Side-chain requirements of a minibinder for a Streptococcus mitis mobile element protein

The site on this mobile element protein from Streptococcus mitis poses a problem of mixed chemistry. Its helices present aliphatic and aromatic side chains among histidines, glutamines and charged groups, so a binder must cover nonpolar surface without leaving polar groups buried and unpaired. All structures and changes in binding described here are computed predictions, not measurements.

The target sequence is: MLDRFHIVQHMSRAMSCVRVQIMNQFHRKSHEYKAIKRYWKLIQQDSRKLSDKRFYRPTFRMHLANKEILDKLLSYSEDLKHHYHLYDSCFFTFRIRNRINFSGSLRTI

The starting binder, with 64 residues and two helices, is: HLSLEEIIKEVKELLKKVKKEYKKFMKNKGGKGSKRYRKKSKENSEYFFNILERILREVLEELE

Predicted starting complex, target first:
């Protein structure tokens, strides 16, 4: 029996364990380590909620949107990229499940 | 507008992909580093894939 709060907690914990393990493959003073540590929330959120507004990002010395920052983080490690894409795909199934439950729920006029 | 049958099919396809990617990842050893580091990386990845597989199976049970 699936609980929405339980699913999100398990997904987030699982992705966090992998992210931290991969982040620690880099030296603590490396660009890659600092970038993954600074922008960890982009990895663990629903990709459809990522802003496309570009701001100057001193970490990268570029104007980047959150989606573009995420793409850069994933480029640092194929392991991170593979885990992330599966994780994000599971958010898709979770969103579909919620839409079905929402459509069948009691809605007041 | 996706039908319930189409949604079930897509979730089943994702479950198959998760299983295939897990096997592929284990063949590629998941990363670099010392043998002890690679063992921990493998354990974290096993947890990750097991959680995703469990979630997808539970979603299918709820939809079917």
């Amino acid at each position: 029996m699936l609980d929405r709060f339980h699913i999100v907690q398990h997904m987030s914990r699982a992705m966090s364990c992998v992210r931290v393990q991969i982040m620690n493959q880099f030296h603590r003073k490396s660009h890659e380590y600092k970038a993954i540590k600074r922008y960890w929330k982009l990895i663990q959120q629903d990709s459809r909620k990522l802003s496309d507004k570009r701001f100057y990002r001193p970490t990268f010395r570029m104007h980047l949107a959150n989606k573009e920052i995420l793409d850069k983080l994933l480029s640092y490690s194929e392991d991170l990229k593979h885990h992330y894409h599966l994780y994000d795909s599971c958010f898709f199934t979770f969103r579909i499940r919620n839409r079905i439950n929402f459509s069948g729920s009691l809605r007041t006029i | 507008h996706l039908s319930l049958e189409e949604i079930i099919k897509e979730v089943k396809e994702l479950l198959k992909k998760v299983k295939k990617e897990y096997k592929k990842f284990m063949k590629n050893k998941g990363g670099k580093g010392s043998k002890r580091y690679r063992k921990k990386s493998k354990e974290n990845s096993e947890y990750f894939f097991n959680i995703l597989e469990r979630i997808l199976r539970e979603v299918l049970e709820e939809l079917e």

Each step mutates the best design so far, called the parent sequence, and is compared with it. Mutated positions always belong to the binder.

When L to S at position 14, F to Y at position 49 and E to S at position 58 are introduced, the predicted complex is weaker. Binder L14 lies against target S89 and C90, whereas serine only grazes T93. Binder Y49 keeps the contact with target L86 and adds a hydrogen bond to H82, while S58 nearly loses target L2. Lost nonpolar contact may outweigh the new bond, and the parent sequence stays.

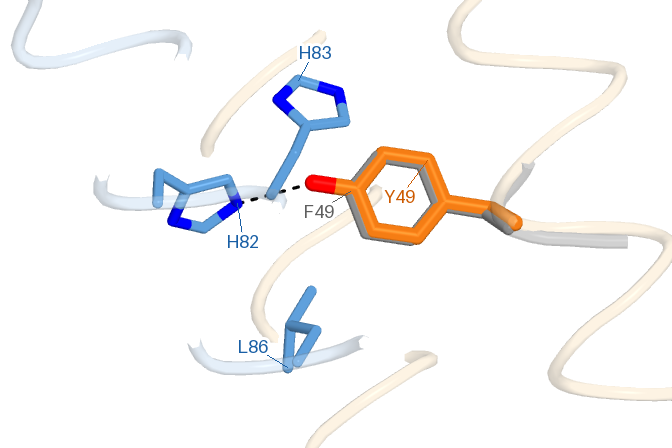
F to Y at position 49 near target H82, H83 and L86, with the old side chain gray, the new one orange and target residues blue. Dashes in these pictures mark polar contacts in a single prediction; the text follows the consensus of the predictions, so the two can differ.

The variant with K to R at position 40 is predicted to bind about as well as the parent sequence. Both cationic side chains only brush target Q21, so the exchange alters little, and it is not kept.

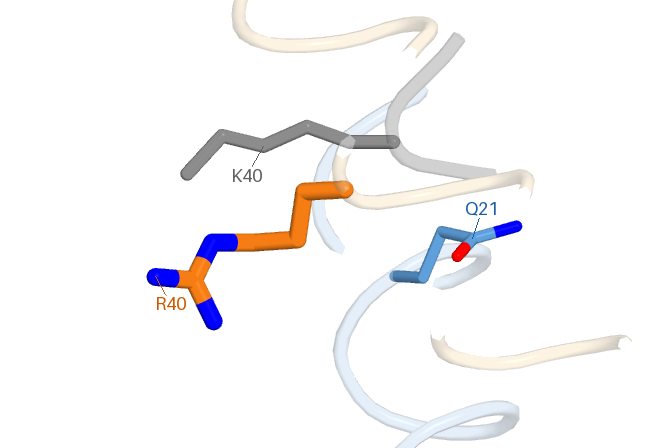
K to R at position 40, beside target Q21.

Once E to R at position 10, G to A at position 30, Y to K at position 37 and E to N at position 58 are in place, modelled binding is much as before. Binder Y37 packs and hydrogen bonds with target Q21 and Q25, and lysine does neither. Position 58 loses target L2, binder R10 skims target F92, and position 30 stays out of contact. The lost contacts seem dispensable or compensated here, and the set is dropped.

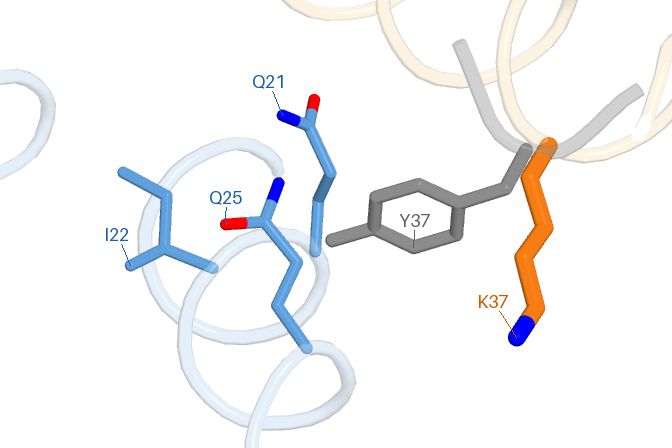
Y to K at position 37, with target Q21, I22 and Q25.

For I to F at position 7, the predicted verdict on binding is an improvement. The isoleucine, in the first helix, reaches only target I96, while phenylalanine spans T93, I96, I100 and I109. The larger ring probably covers more of this mostly hydrophobic patch. This variant becomes the parent sequence.

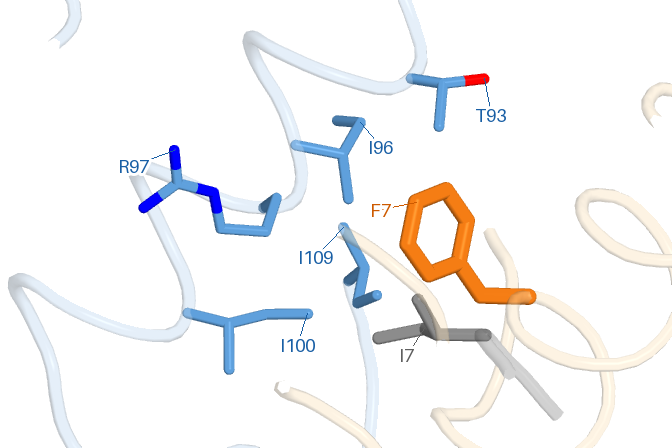
I to F at position 7, with target T93, I96, R97, I100 and I109.

Here Y to W at position 47 is examined, and predicted binding is greatly diminished. The tyrosine, in the second helix, rests on target R13 and A14 and hydrogen bonds to H10. Tryptophan adds target C17 but loses that bond, and binder Y37 stops packing against target Q21. The missing hydroxyl may explain the cost, and tyrosine stays.

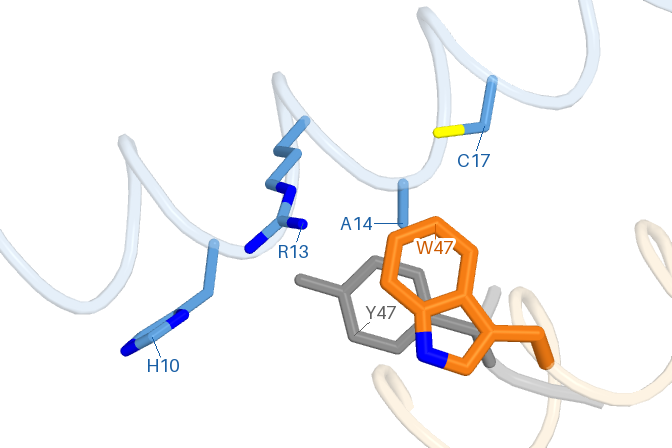
Y to W at position 47, with target H10, R13, A14 and C17.

After K to M at position 42, I to L at position 55 and E to G at position 58, modelled binding moves upward. Leucine retains target I7 and M11 and adds C90 and F94, so its different branching may suit this nonpolar surface. Position 42 has no stable contact either way, and glycine gives up target L2. Binder L52 gains target M11, while binder F48 loses target L86. No mutation is isolated, and all three are carried forward.

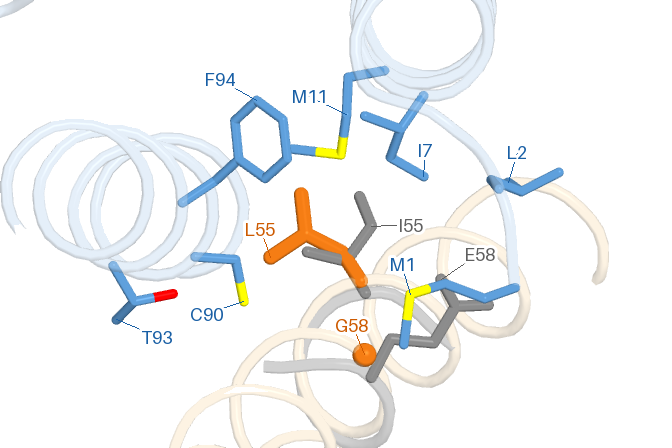
I to L at position 55 and E to G at position 58, with target L2, I7, M11, C90 and F94.

When K to F at position 17, F to V at position 49 and L to R at position 56 are introduced, the predicted complex is far weaker. The original residues at 17 and 49 flank target L86, and binder L56 contacts target C90 and T93. The variant has no reliable placement, so its contacts are unknown. A charge forced against nonpolar surface is one possible cause, and the set is discarded.

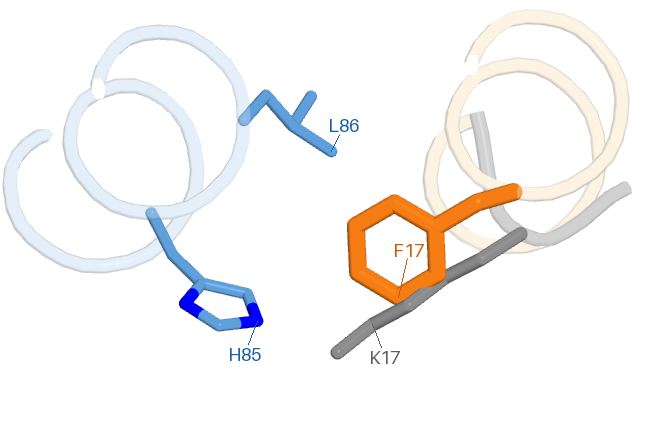
K to F at position 17, with target H85 and L86.

The variant with E to D at position 21, Y to F at position 37 and L to D at position 63 is predicted to bind much worse than the parent sequence. The shorter D21 loses target L86, F37 cannot hydrogen bond to target Q25, and D63 abandons target R97 and I100. The binder shifts, and its F7 and V11 leave target T93. Since step 3 tolerates losing the tyrosine, the aspartates are likelier causes. None is kept.

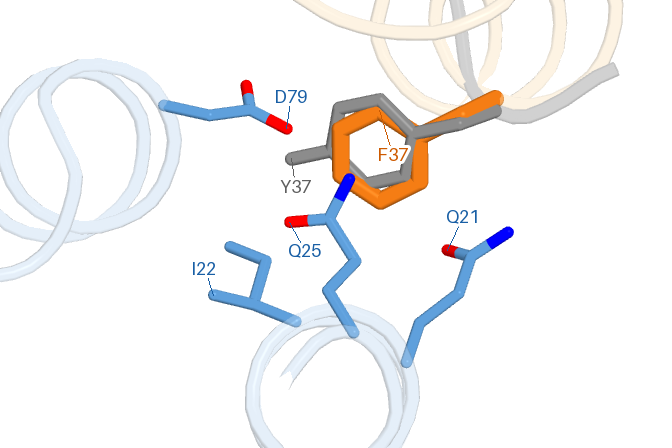
Y to F at position 37 near target Q21, I22, Q25 and D79, with the old binder laid onto the new pose.

Once K to Y at position 17, N to L at position 44, L to I at position 60 and E to K at position 61 are in place, the binder is predicted to hold the target more tightly. Binder Y17 keeps the contact with target L86. Binder L44 packs against target Q21, whereas asparagine hydrogen bonds to it and touches C17. Neither I60 nor K61 makes a lasting contact. The binder repositions, moving its F7 and V11 onto target F94 and its L14 onto target T93. This rearranged packing may account for the gain, and the four mutations enter the parent sequence together.

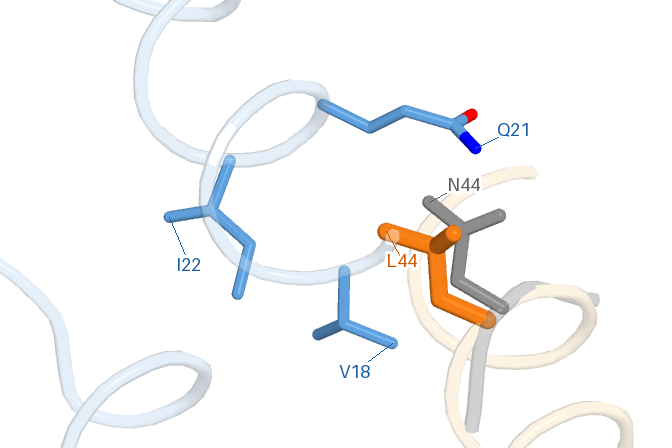
N to L at position 44 near target V18, Q21 and I22, with the old binder laid onto the new pose.

For V to S at position 11, L to S at position 14, Y to K at position 17 and L to W at position 52, the predicted verdict is much worsened binding. In the parent sequence these residues cover target M11, L86, S89, C90, T93 and F94. No dependable pose emerges for the variant, which is dropped. The serines plausibly strip away hydrophobic surface, while tryptophan may crowd the space that leucine fills.

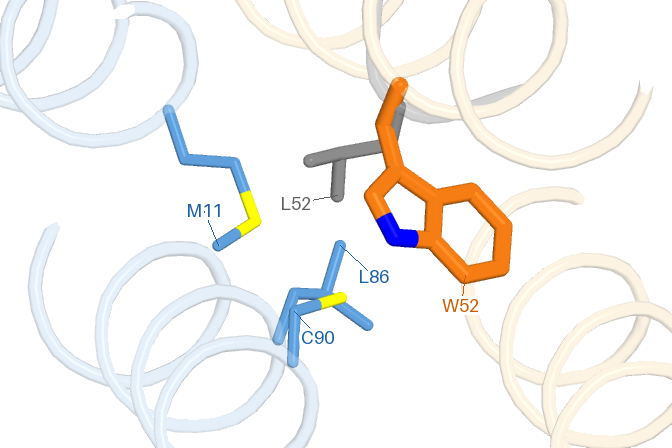
L to W at position 52 near target M11, L86 and C90, with the variant laid onto the earlier pose.

Here L to V at position 4, K to R at position 20 and S to A at position 45 are examined, and predicted binding is essentially unaffected. Valine falls short of target F102, position 20 stays clear of the target, and position 45 remains marginal beside target H83. Binder K40 also loses its hydrogen bond to target Q21. These contacts appear secondary, and the parent sequence stands.

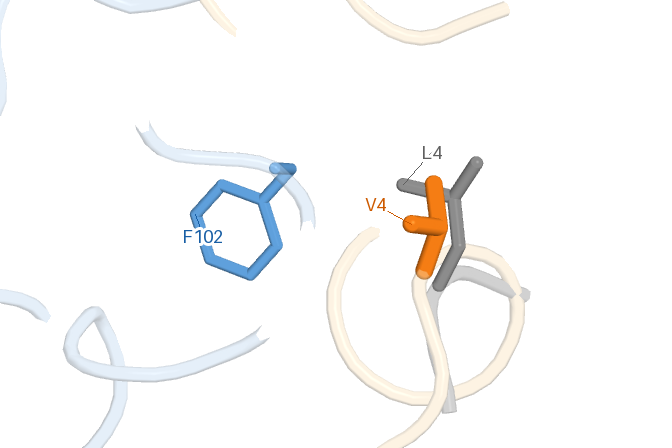
L to V at position 4, beside target F102.

After E to K at position 10, modelled binding moves sharply downward. The glutamate now forms a salt bridge with target R97, which lysine cannot replace and may repel. The binder shifts, losing its F7 and V11 contacts with target F94. The tolerance of arginine in step 3 is consistent with this, since the bridge is absent from that earlier parent sequence. Glutamate is retained.

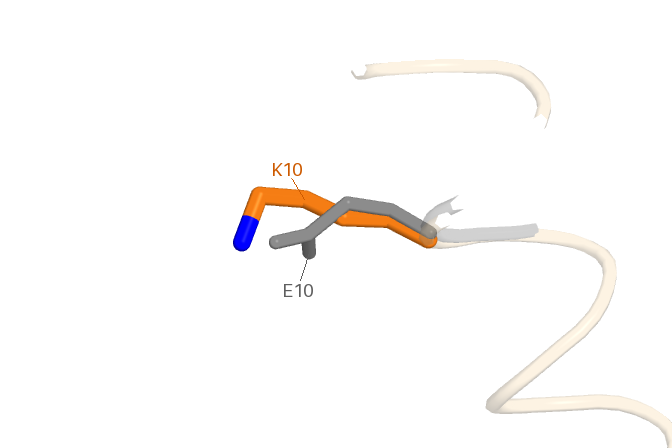
E to K at position 10, with the old binder laid onto the new pose and no target residue close enough to draw.

When F to L at position 7, L to V at position 52 and L to V at position 55 are introduced, the predicted complex is far weaker. In a shifted pose, binder L7 trades target F94 for I96 and I109. Binder V52 keeps target C90 but loses M11 and L86, and V55 moves from target H10 to T93. The smaller side chains probably underfill the interface, and none is adopted.

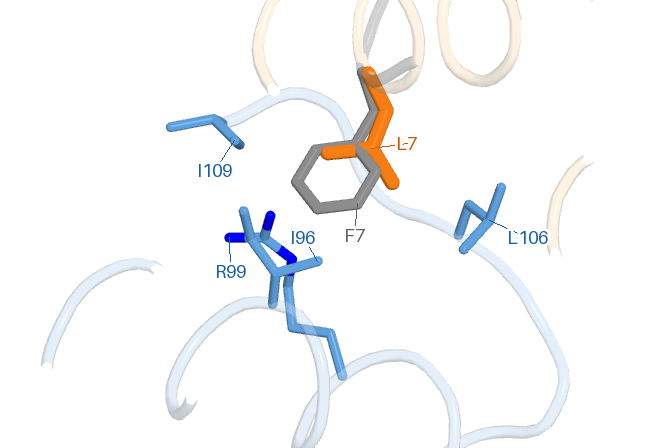
F to L at position 7 near target I96, R99, L106 and I109, with the old binder laid onto the new pose.

The variant with Y to W at position 47, made on the current parent sequence, is predicted to bind about equally well. Tryptophan keeps target A14 and C17 but loses V18. Unlike in step 5, the tyrosine has no hydrogen bond to target H10 to forfeit, which may explain the different outcome. The mutation is not kept.

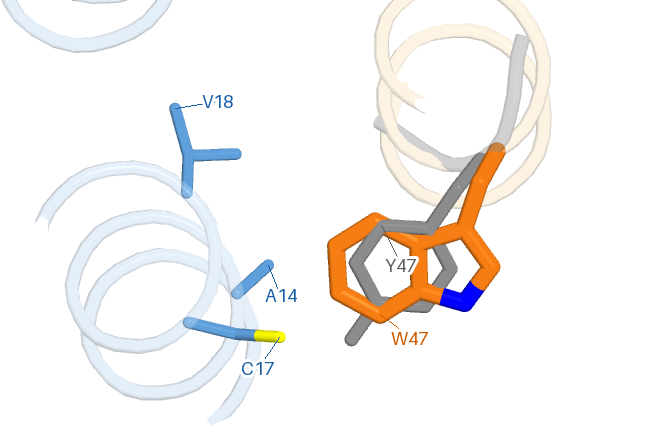
Y to W at position 47, with target A14, C17 and V18.

Once L to M at position 2, E to K at position 10 and K to R at position 40 are in place, modelled binding is looser. The salt bridge to target R97 disappears, and the first helix again leaves target F94. Binder position 2 trades packing on target R97 for a backbone hydrogen bond to I109, and position 40 trades its bond to target Q21 for packing. New backbone bonding may soften the loss seen in step 12, but the parent sequence remains.

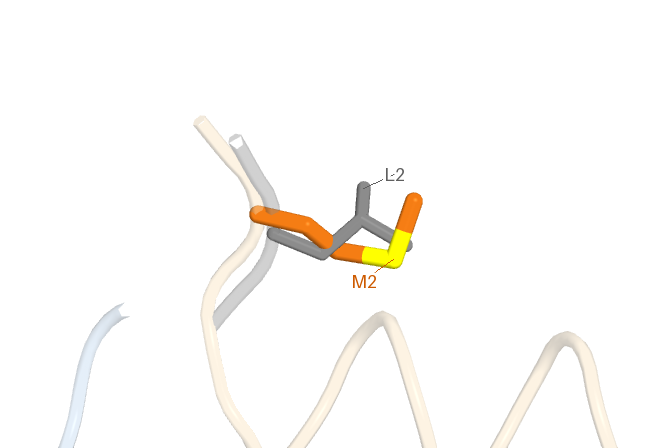
L to M at position 2, with the old binder laid onto the new pose and no target residue close enough to draw.

For L to I at position 2, Y to F at position 37, R to I at position 57 and E to Q at position 62, the predicted verdict is much worsened binding. Binder F37 lacks tyrosine's hydrogen bond to target D79, and neutral Q62 loses the salt bridge to target R107, settling against R97 and N101. Binder I2 bonds to target I109 through the backbone, while position 57 remains out of contact. The first helix slides off target F94, perhaps because polar anchors are lost, and the set is dropped.

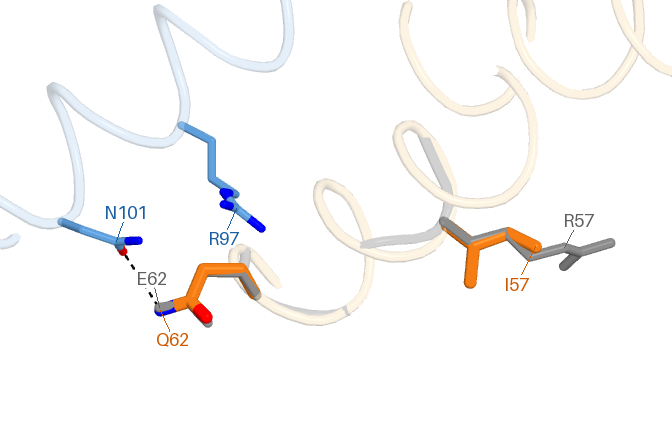
E to Q at position 62 and R to I at position 57, with target R97 and N101 and the old binder laid onto the new pose.

The best design is that of step 9, which also carries the mutations of steps 4 and 6. It is predicted to bind far better than the start, with a confidently modelled interface.

Its sequence is: HLSLEEFIKEVKELLKYVKKEYKKFMKNKGGKGSKRYRKKSMELSEYFFNILERLLRGVIKELE

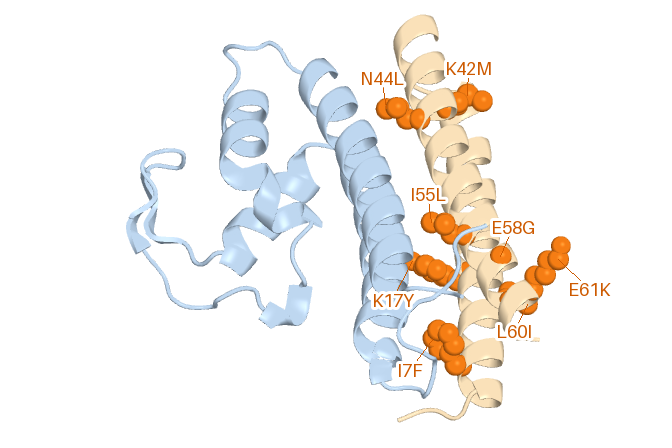
The final complex, with the target pale blue, the binder pale orange and side chains that differ from the start as orange spheres.

The predictions favor a hydrophobic center formed by both binder helices. Phenylalanine at position 7 and valine at 11 meet target F94, leucines at 14, 52, 55 and 56 cover the surface from H10 and M11 to C90, T93 and F94, and binder Y17 lies on target L86. Aromatic residues at 47 and 48 cover the region around target A14 and V18, although position 48 is never varied. At the edges, the predictions favor glutamate at position 10 facing target R97 and, less certainly, glutamate at 62 facing R107 and tyrosine at 37 facing D79. They disfavor smaller or polar residues in the center, lysine at position 10 while it faces target R97, and tryptophan at 47 where tyrosine hydrogen bonds to the target.